The target was a peptidase of family M41 from Pseudonocardiaceae, or possibly one domain of it.

Target sequence: MTTAAQQAVYAIETLAHHEAAHAVIALVGGGTAPKVRIWQASPTRWRGWTDMTFNETPEGDEAAALALLAGVPAERFWLEAHNVPRSRWPHDVEGSGARDRQLVHECLARIPRDQRPTFQAMQSKAERLVITHWDRITDLAARLVADQCVHHVTR

Starting binder sequence: MTPEEIEAVQEQVFAAYTALDIAIENGDKAGEAAAEVEIARLEQILRDARPSSLRTFDLSTPVDYSEKARRRQ

Predicted starting complex, target first:
Amino acid sequence: MTTAAQQAVYAIETLAHHEAAHAVIALVGGGTAPKVRIWQASPTRWRGWTDMTFNETPEGDEAAALALLAGVPAERFWLEAHNVPRSRWPHDVEGSGARDRQLVHECLARIPRDQRPTFQAMQSKAERLVITHWDRITDLAARLVADQCVHHVTR
Amino acid sequence: MTPEEIEAVQEQVFAAYTALDIAIENGDKAGEAAAEVEIARLEQILRDARPSSLRTFDLSTPVDYSEKARRRQ
Repeated sequence: MTTAAQQAVYAIETLAHHEAAHAVIALVGGGTAPKVRIWQASPTRWRGWTDMTFNETPEGDEAAALALLAGVPAERFWLEAHNVPRSRWPHDVEGSGARDRQLVHECLARIPRDQRPTFQAMQSKAERLVITHWDRITDLAARLVADQCVHHVTR
Repeated sequence: MTPEEIEAVQEQVFAAYTALDIAIENGDKAGEAAAEVEIARLEQILRDARPSSLRTFDLSTPVDYSEKARRRQ
């Protein structure tokens, strides 16, 4: 049984973890996360927004790709940790990362071919990073749920 | 740009995404297109304000948890 209020909680928490994962994994990779925000844009729609930066180097492009790929796994892991069956997921979790994946391909294309990891390898590594840094991701997500905006995310 | 000016542009970005989501909810295709143009304009201002030696990502993630959107999954 899933109420409208419970669906809103699931939506807010998955979004907060998506954005928090971007920010935390950006920091792990040596980038920055100056601002992370969530807000309710309409009665049934929330938006998240993450500002992050990386050096213009192959290492920076790899770090950016990992941070971009971190959002969807964080949503999935939160739902699994809270025993939310797939039939009751609040939204299209994979679809929330469509733009992230588009940008990942652009990041990988900038890496010289002899140094370029596969998309699958990057996806696997991003999932492992989300697992490794789960406590930091959840802590930042809780701040986002409470405050809706976090500036200058730090370690 | 000063940090205050950057924050002001960011607030306009957030408002433009809000307008986009309202237009989407209402099926207002002209409003969607207008909001997307405004978002592109504002995000370009933010990109131009950042150091050219950095890759910058301003990522917007939508979550639609309406009953209609759930049934489409």

All structures were modelled, and the effects on binding were estimated from them without any experimental test.

## Gln10Thr and Ile22Thr

The Gln10Thr and Ile22Thr changes were together predicted to be neutral for binding. In the binder's first helix, Gln10 had hydrogen-bonded to target Lys35 and rested against Trp49, whereas Thr10 only grazed the lysine. Binder Thr22 gained a hydrogen bond to the backbone of target Ala41, perhaps in compensation. Neither substitution was kept.

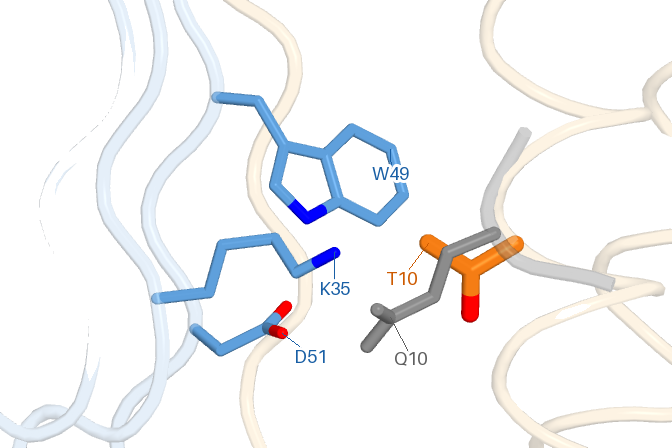
Gln10Thr, with the old side chain in gray, the new one in orange and target Lys35, Trp49 and Asp51 in blue. Dashes in these pictures mark polar contacts in a single prediction; the text follows the consensus of the predictions, so the two can differ.

## Phe14Ile and Ser60Asp

Phe14Ile with Ser60Asp appeared highly detrimental to predicted binding. On the first helix, Phe14 had covered target Lys35, Arg37, Trp39 and Trp49, but isoleucine missed the lysine. On the binder's strand, position 60 exchanged a hydrogen bond to target Arg47 for a salt bridge. Losing the aromatic ring was a plausible cause, although the two effects were not separated.

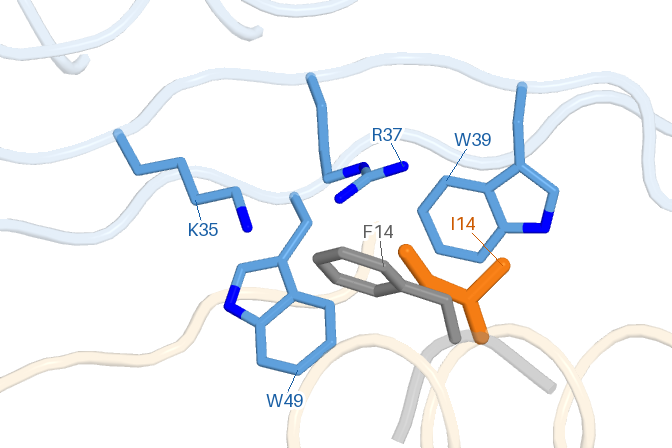
Phe14Ile beside target Lys35, Arg37, Trp39 and Trp49.

## Ala34Glu

All told, the Ala34Glu mutant was expected to bind no differently. This position in the binder's second helix made no lasting contact with the target as either residue, which probably explained the indifference.

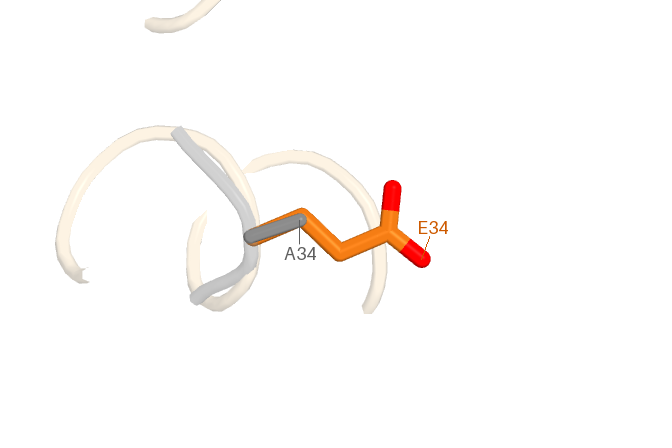
Ala34Glu, with no target residue near enough to be drawn.

## Asn26Glu and Arg55Val

With Asn26Glu and Arg55Val, computed binding stayed put. Binder position 26 lay outside the interface. On the strand, Val55 gave up salt bridges to target Glu56 and Asp61 but retained the backbone hydrogen bond to Phe54. It also removed a positive charge near target Arg110, which may have offset the loss.

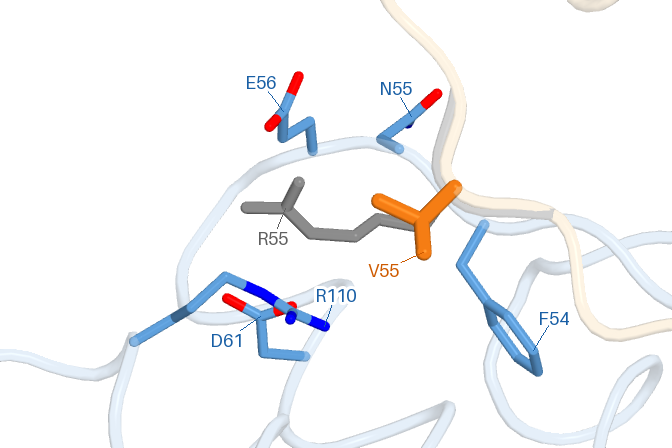
Arg55Val near target Phe54, Glu56, Asp61 and Arg110.

## Val63Ile

Following Val63Ile, modelled binding was unaltered. Both side chains lay against target Ala11, Leu15 and His91, and the binder's strand kept its backbone hydrogen bond to target Trp46. The site seemed to accommodate an extra carbon without rewarding it.

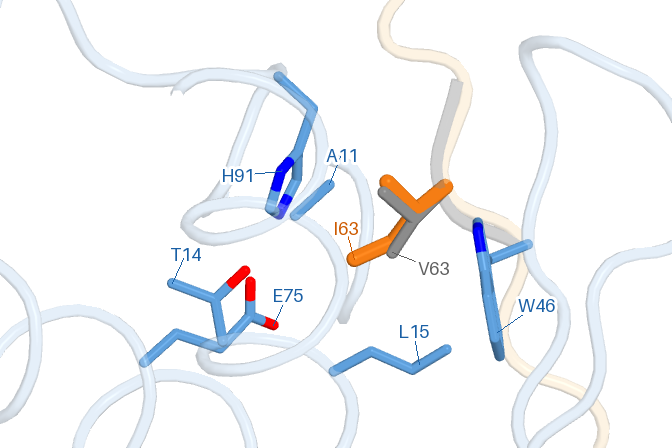
Val63Ile among target Ala11, Leu15, Trp46 and His91.

## Thr18Tyr and Pro62Asp

As far as predicted binding went, Thr18Tyr with Pro62Asp was severely detrimental. On the binder's first helix, Thr18 had hydrogen-bonded to target Trp39 and nestled against Ala41, while the strand's Pro62 had only skimmed the target. The mutant could not be placed reliably, so crowding by tyrosine and loss of proline's rigidity both remained conjectures.

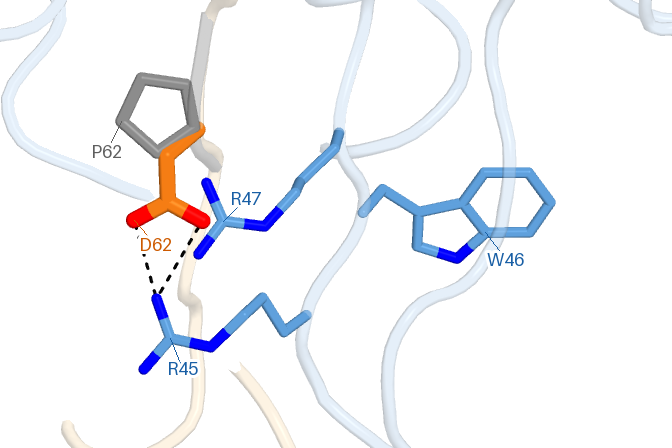
Pro62Asp beside target Arg45, Trp46 and Arg47.

## Phe14Met and Thr56Val

The Phe14Met and Thr56Val changes hurt binding in the model. Met14 retained the phenylalanine's contacts with target Arg37, Trp39 and Trp49 but lost Lys35, and Val56 loosened the strand's contact with target Thr53. Further along, binder Leu59 lost its backbone hydrogen bond to target Thr50 and its packing against His22 and Leu68.

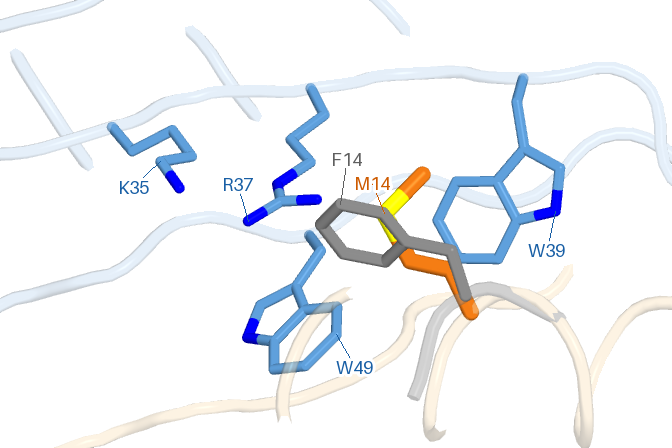
Phe14Met in the double mutant, with target Lys35, Arg37, Trp39 and Trp49.

## Phe14Met

Phe14Met alone appeared detrimental to computed binding. Contact with target Lys35 again disappeared, as did the hydrogen bond between binder Leu59 and target Thr50, so these losses did not require Thr56Val. A flexible chain was apparently a poor replacement for a flat ring, with consequences reaching the strand.

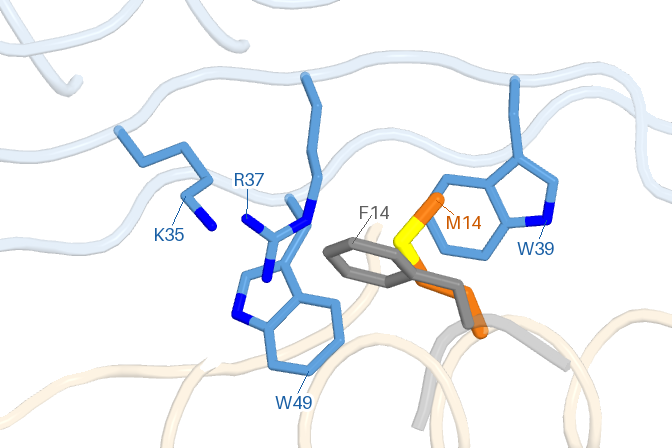
Phe14Met against target Lys35, Arg37, Trp39 and Trp49.

## Thr18His and Arg55Trp

Overall, the mutant carrying Thr18His and Arg55Trp was predicted to bind more weakly. His18 hydrogen-bonded to the backbone of target Ala41 instead of to Trp39. Trp55 lay against target Trp49 and Asp51, abandoning the arginine's salt bridges and its backbone bond to Phe54. Since the tolerated valine had preserved that bond, disturbed strand pairing may have contributed.

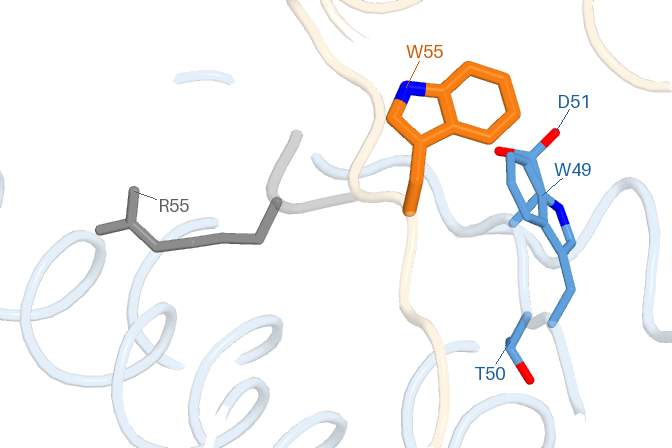
Arg55Trp near target Trp49, Thr50 and Asp51, with the old binder laid onto the new pose.

## Thr18Trp and Asp21Trp

With Thr18Trp and Asp21Trp, predicted binding went down sharply. In the parent sequence, Asp21 sat one helical turn from Thr18 and formed salt bridges with target Arg45 and Arg47. No dependable arrangement emerged for the mutant. The added bulk, the missing negative charge or both could have been responsible.

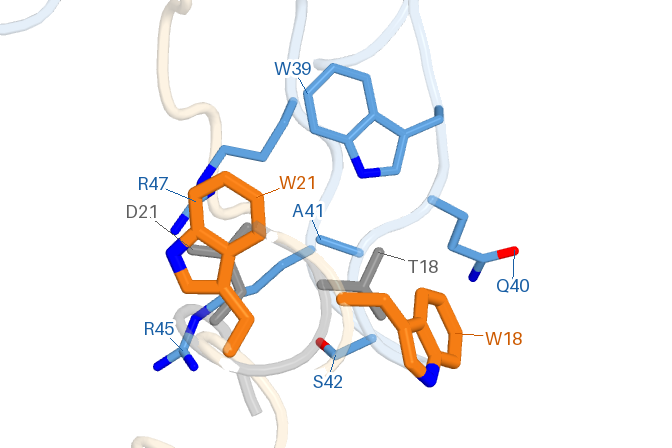
Thr18Trp and Asp21Trp near target Trp39, Ala41, Arg45 and Arg47.

## Phe14Asp

Following Phe14Asp, expected binding was greatly reduced, and the binder's position on the target became uncertain. A short carboxylate presumably could not replace the ring's packing against target Trp39 and Trp49, and would be costly to shield from water even with Lys35 and Arg37 nearby. The starting design remained the parent sequence.

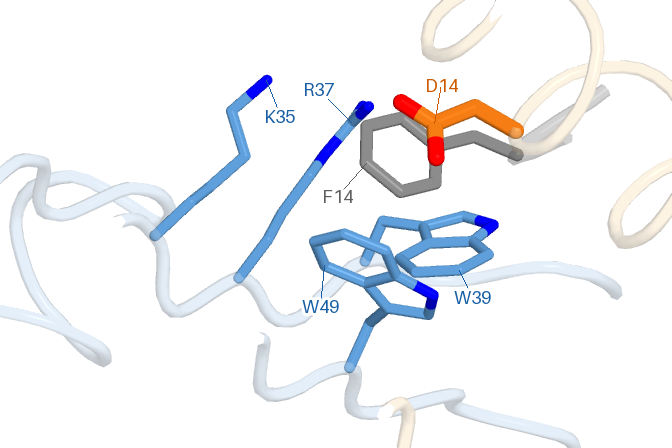
Phe14Asp laid onto the earlier design's pose, beside target Lys35, Arg37, Trp39 and Trp49.

## Leu54Glu and Tyr65Leu

For modelled binding, Leu54Glu with Tyr65Leu was beneficial, and this mutant became the parent sequence. Binder position 54, on the strand, met the target only lightly before and after. In the loop beyond, Leu65 kept contact with target Ala11 and Thr44 but shed the tyrosine's contacts with Gln7, Ala8, Pro43, Trp46 and Pro90. Elsewhere, binder Glu25 gained a hydrogen bond to target Thr44. These contacts did not clearly explain the gain, and neither substitution could be credited alone.

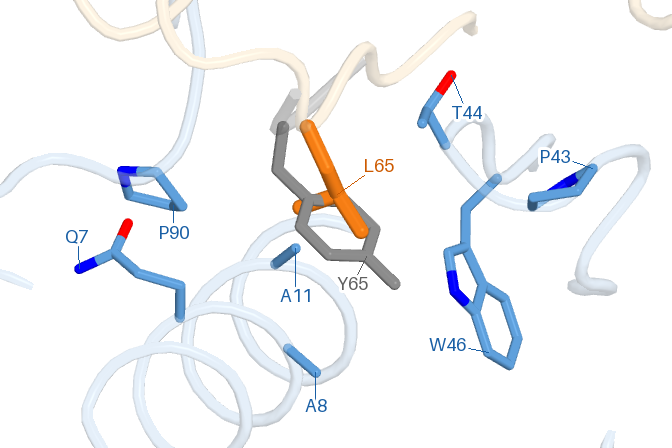
Tyr65Leu among target Gln7, Ala8, Ala11, Thr44, Trp46 and Pro90.

## Thr18Ser

The Thr18Ser change was neutral for predicted binding and was not retained. Serine preserved both the hydrogen bond to target Trp39 and the contact with Ala41, suggesting that a small hydroxyl-bearing side chain sufficed without threonine's methyl group.

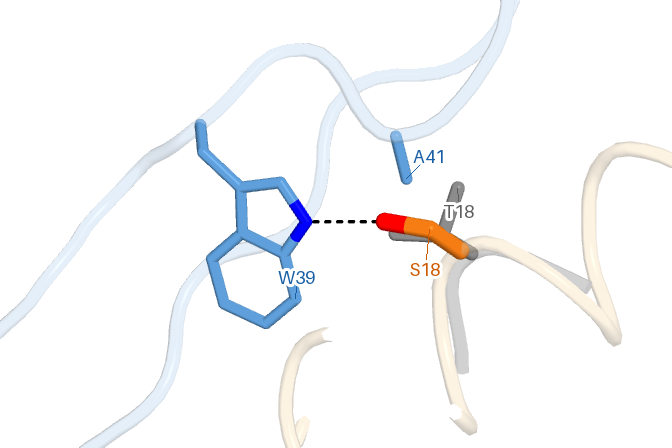
Thr18Ser beside target Trp39 and Ala41.

## Leu65Phe

Leu65Phe appeared inconsequential for computed binding. The ring added contacts with target Ala8, Arg45 and Trp46 and kept the backbone bond to Thr44, while binder Glu25 lost its hydrogen bond to that threonine. Broader coverage by this loop seemed to bring no net advantage, and leucine stayed.

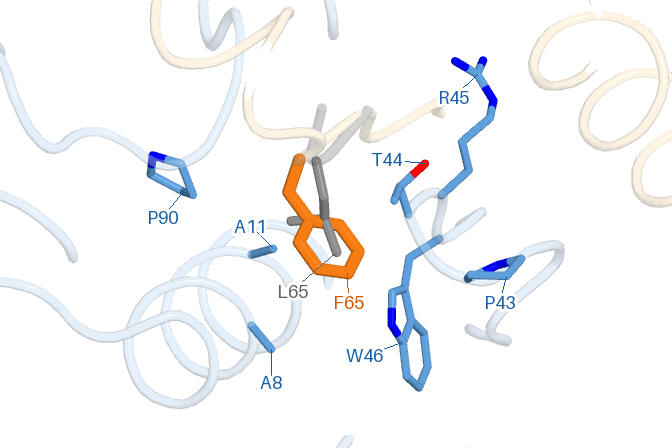
Leu65Phe among target Ala8, Ala11, Thr44, Arg45 and Trp46.

## Gln10Glu

All told, the Gln10Glu mutant was predicted to bind more strongly, and it became the parent sequence. The hydrogen bond to target Lys35 gave way to a salt bridge, which apparently outweighed the nearness of negatively charged Asp51. Position 10 no longer rested on target Trp49, but binder Val13, Tyr17 and Glu43 all gained contacts there and may have shared in the effect.

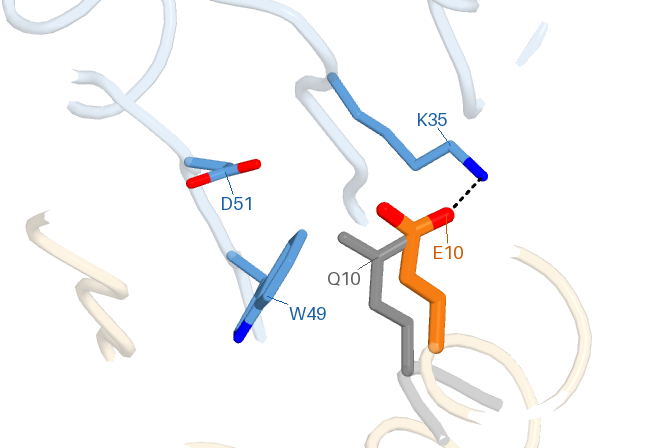
Gln10Glu near target Lys35, Trp49 and Asp51.

## Thr18Phe and Leu59Tyr

With Thr18Phe and Leu59Tyr, modelled binding fell steeply, and no trustworthy complex was obtained. The strand's Leu59 had fitted against target His22, Met52 and Leu68, where a larger, more polar tyrosine may have lacked room. Phenylalanine at binder position 18 also removed the hydroxyl that had engaged target Trp39, so either substitution could have done the damage.

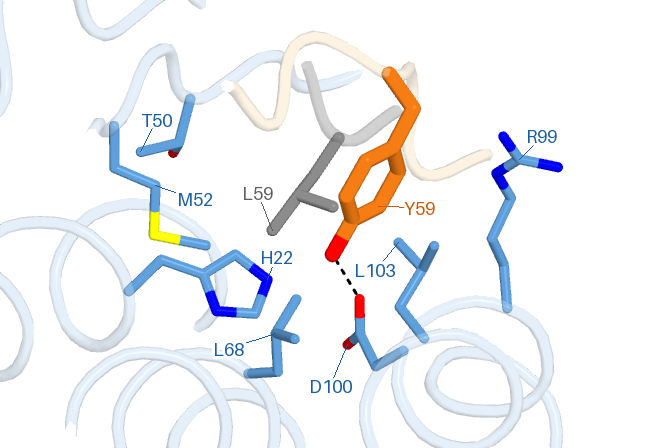
Leu59Tyr among target His22, Thr50, Met52 and Leu68.

## Asp58Leu

Following Asp58Leu, predicted binding was enhanced, and the substitution was kept. On the binder's strand, Asp58 had lain against target Trp49 with its charge close to that of Asp51. Leucine packed against both residues. It probably relieved the repulsion while offering the tryptophan ring a more suitable nonpolar neighbour.

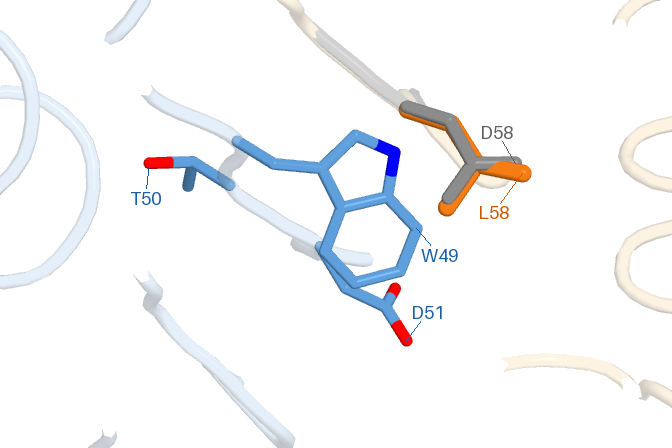
Asp58Leu beside target Trp49, Thr50 and Asp51.

## The resulting design

The best design combined Gln10Glu, Leu54Glu, Asp58Leu and Tyr65Leu. It was predicted to bind far better than the starting design, with a confidently modelled interface.

Final binder sequence: MTPEEIEAVEEQVFAAYTALDIAIENGDKAGEAAAEVEIARLEQILRDARPSSERTFLLSTPVDLSEKARRRQ

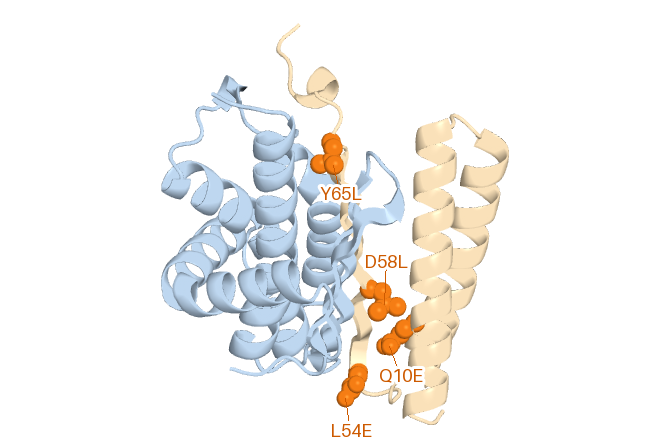
The final complex, with the target in pale blue, the binder in pale orange and side chains that differ from the start as orange spheres.

The predictions favored a binder that held this target with both a helix and a strand. On the helix, they preferred glutamate at position 10, opposite target Lys35, and phenylalanine at 14, against target Trp39 and Trp49. Small threonine or serine suited position 18, and the leading designs all retained Asp21 beside target Arg45 and Arg47.

The favored strand paired its backbone with the target's and presented nonpolar side chains at 57, 58, 59 and 63, with Thr61 hydrogen-bonded to target Glu19, although binder Phe57 and Thr61 were never varied. The salt bridges of binder Arg55 seemed dispensable, and loop position 65 accepted leucine or phenylalanine.

The predictions argued against giving up the ring at binder position 14 or leaving aspartate at 58. They also disfavored every mutant with a ring at 18, including those with Asp21Trp, Arg55Trp, Leu59Tyr or Pro62Asp, though in each such pair the responsibility remained unresolved.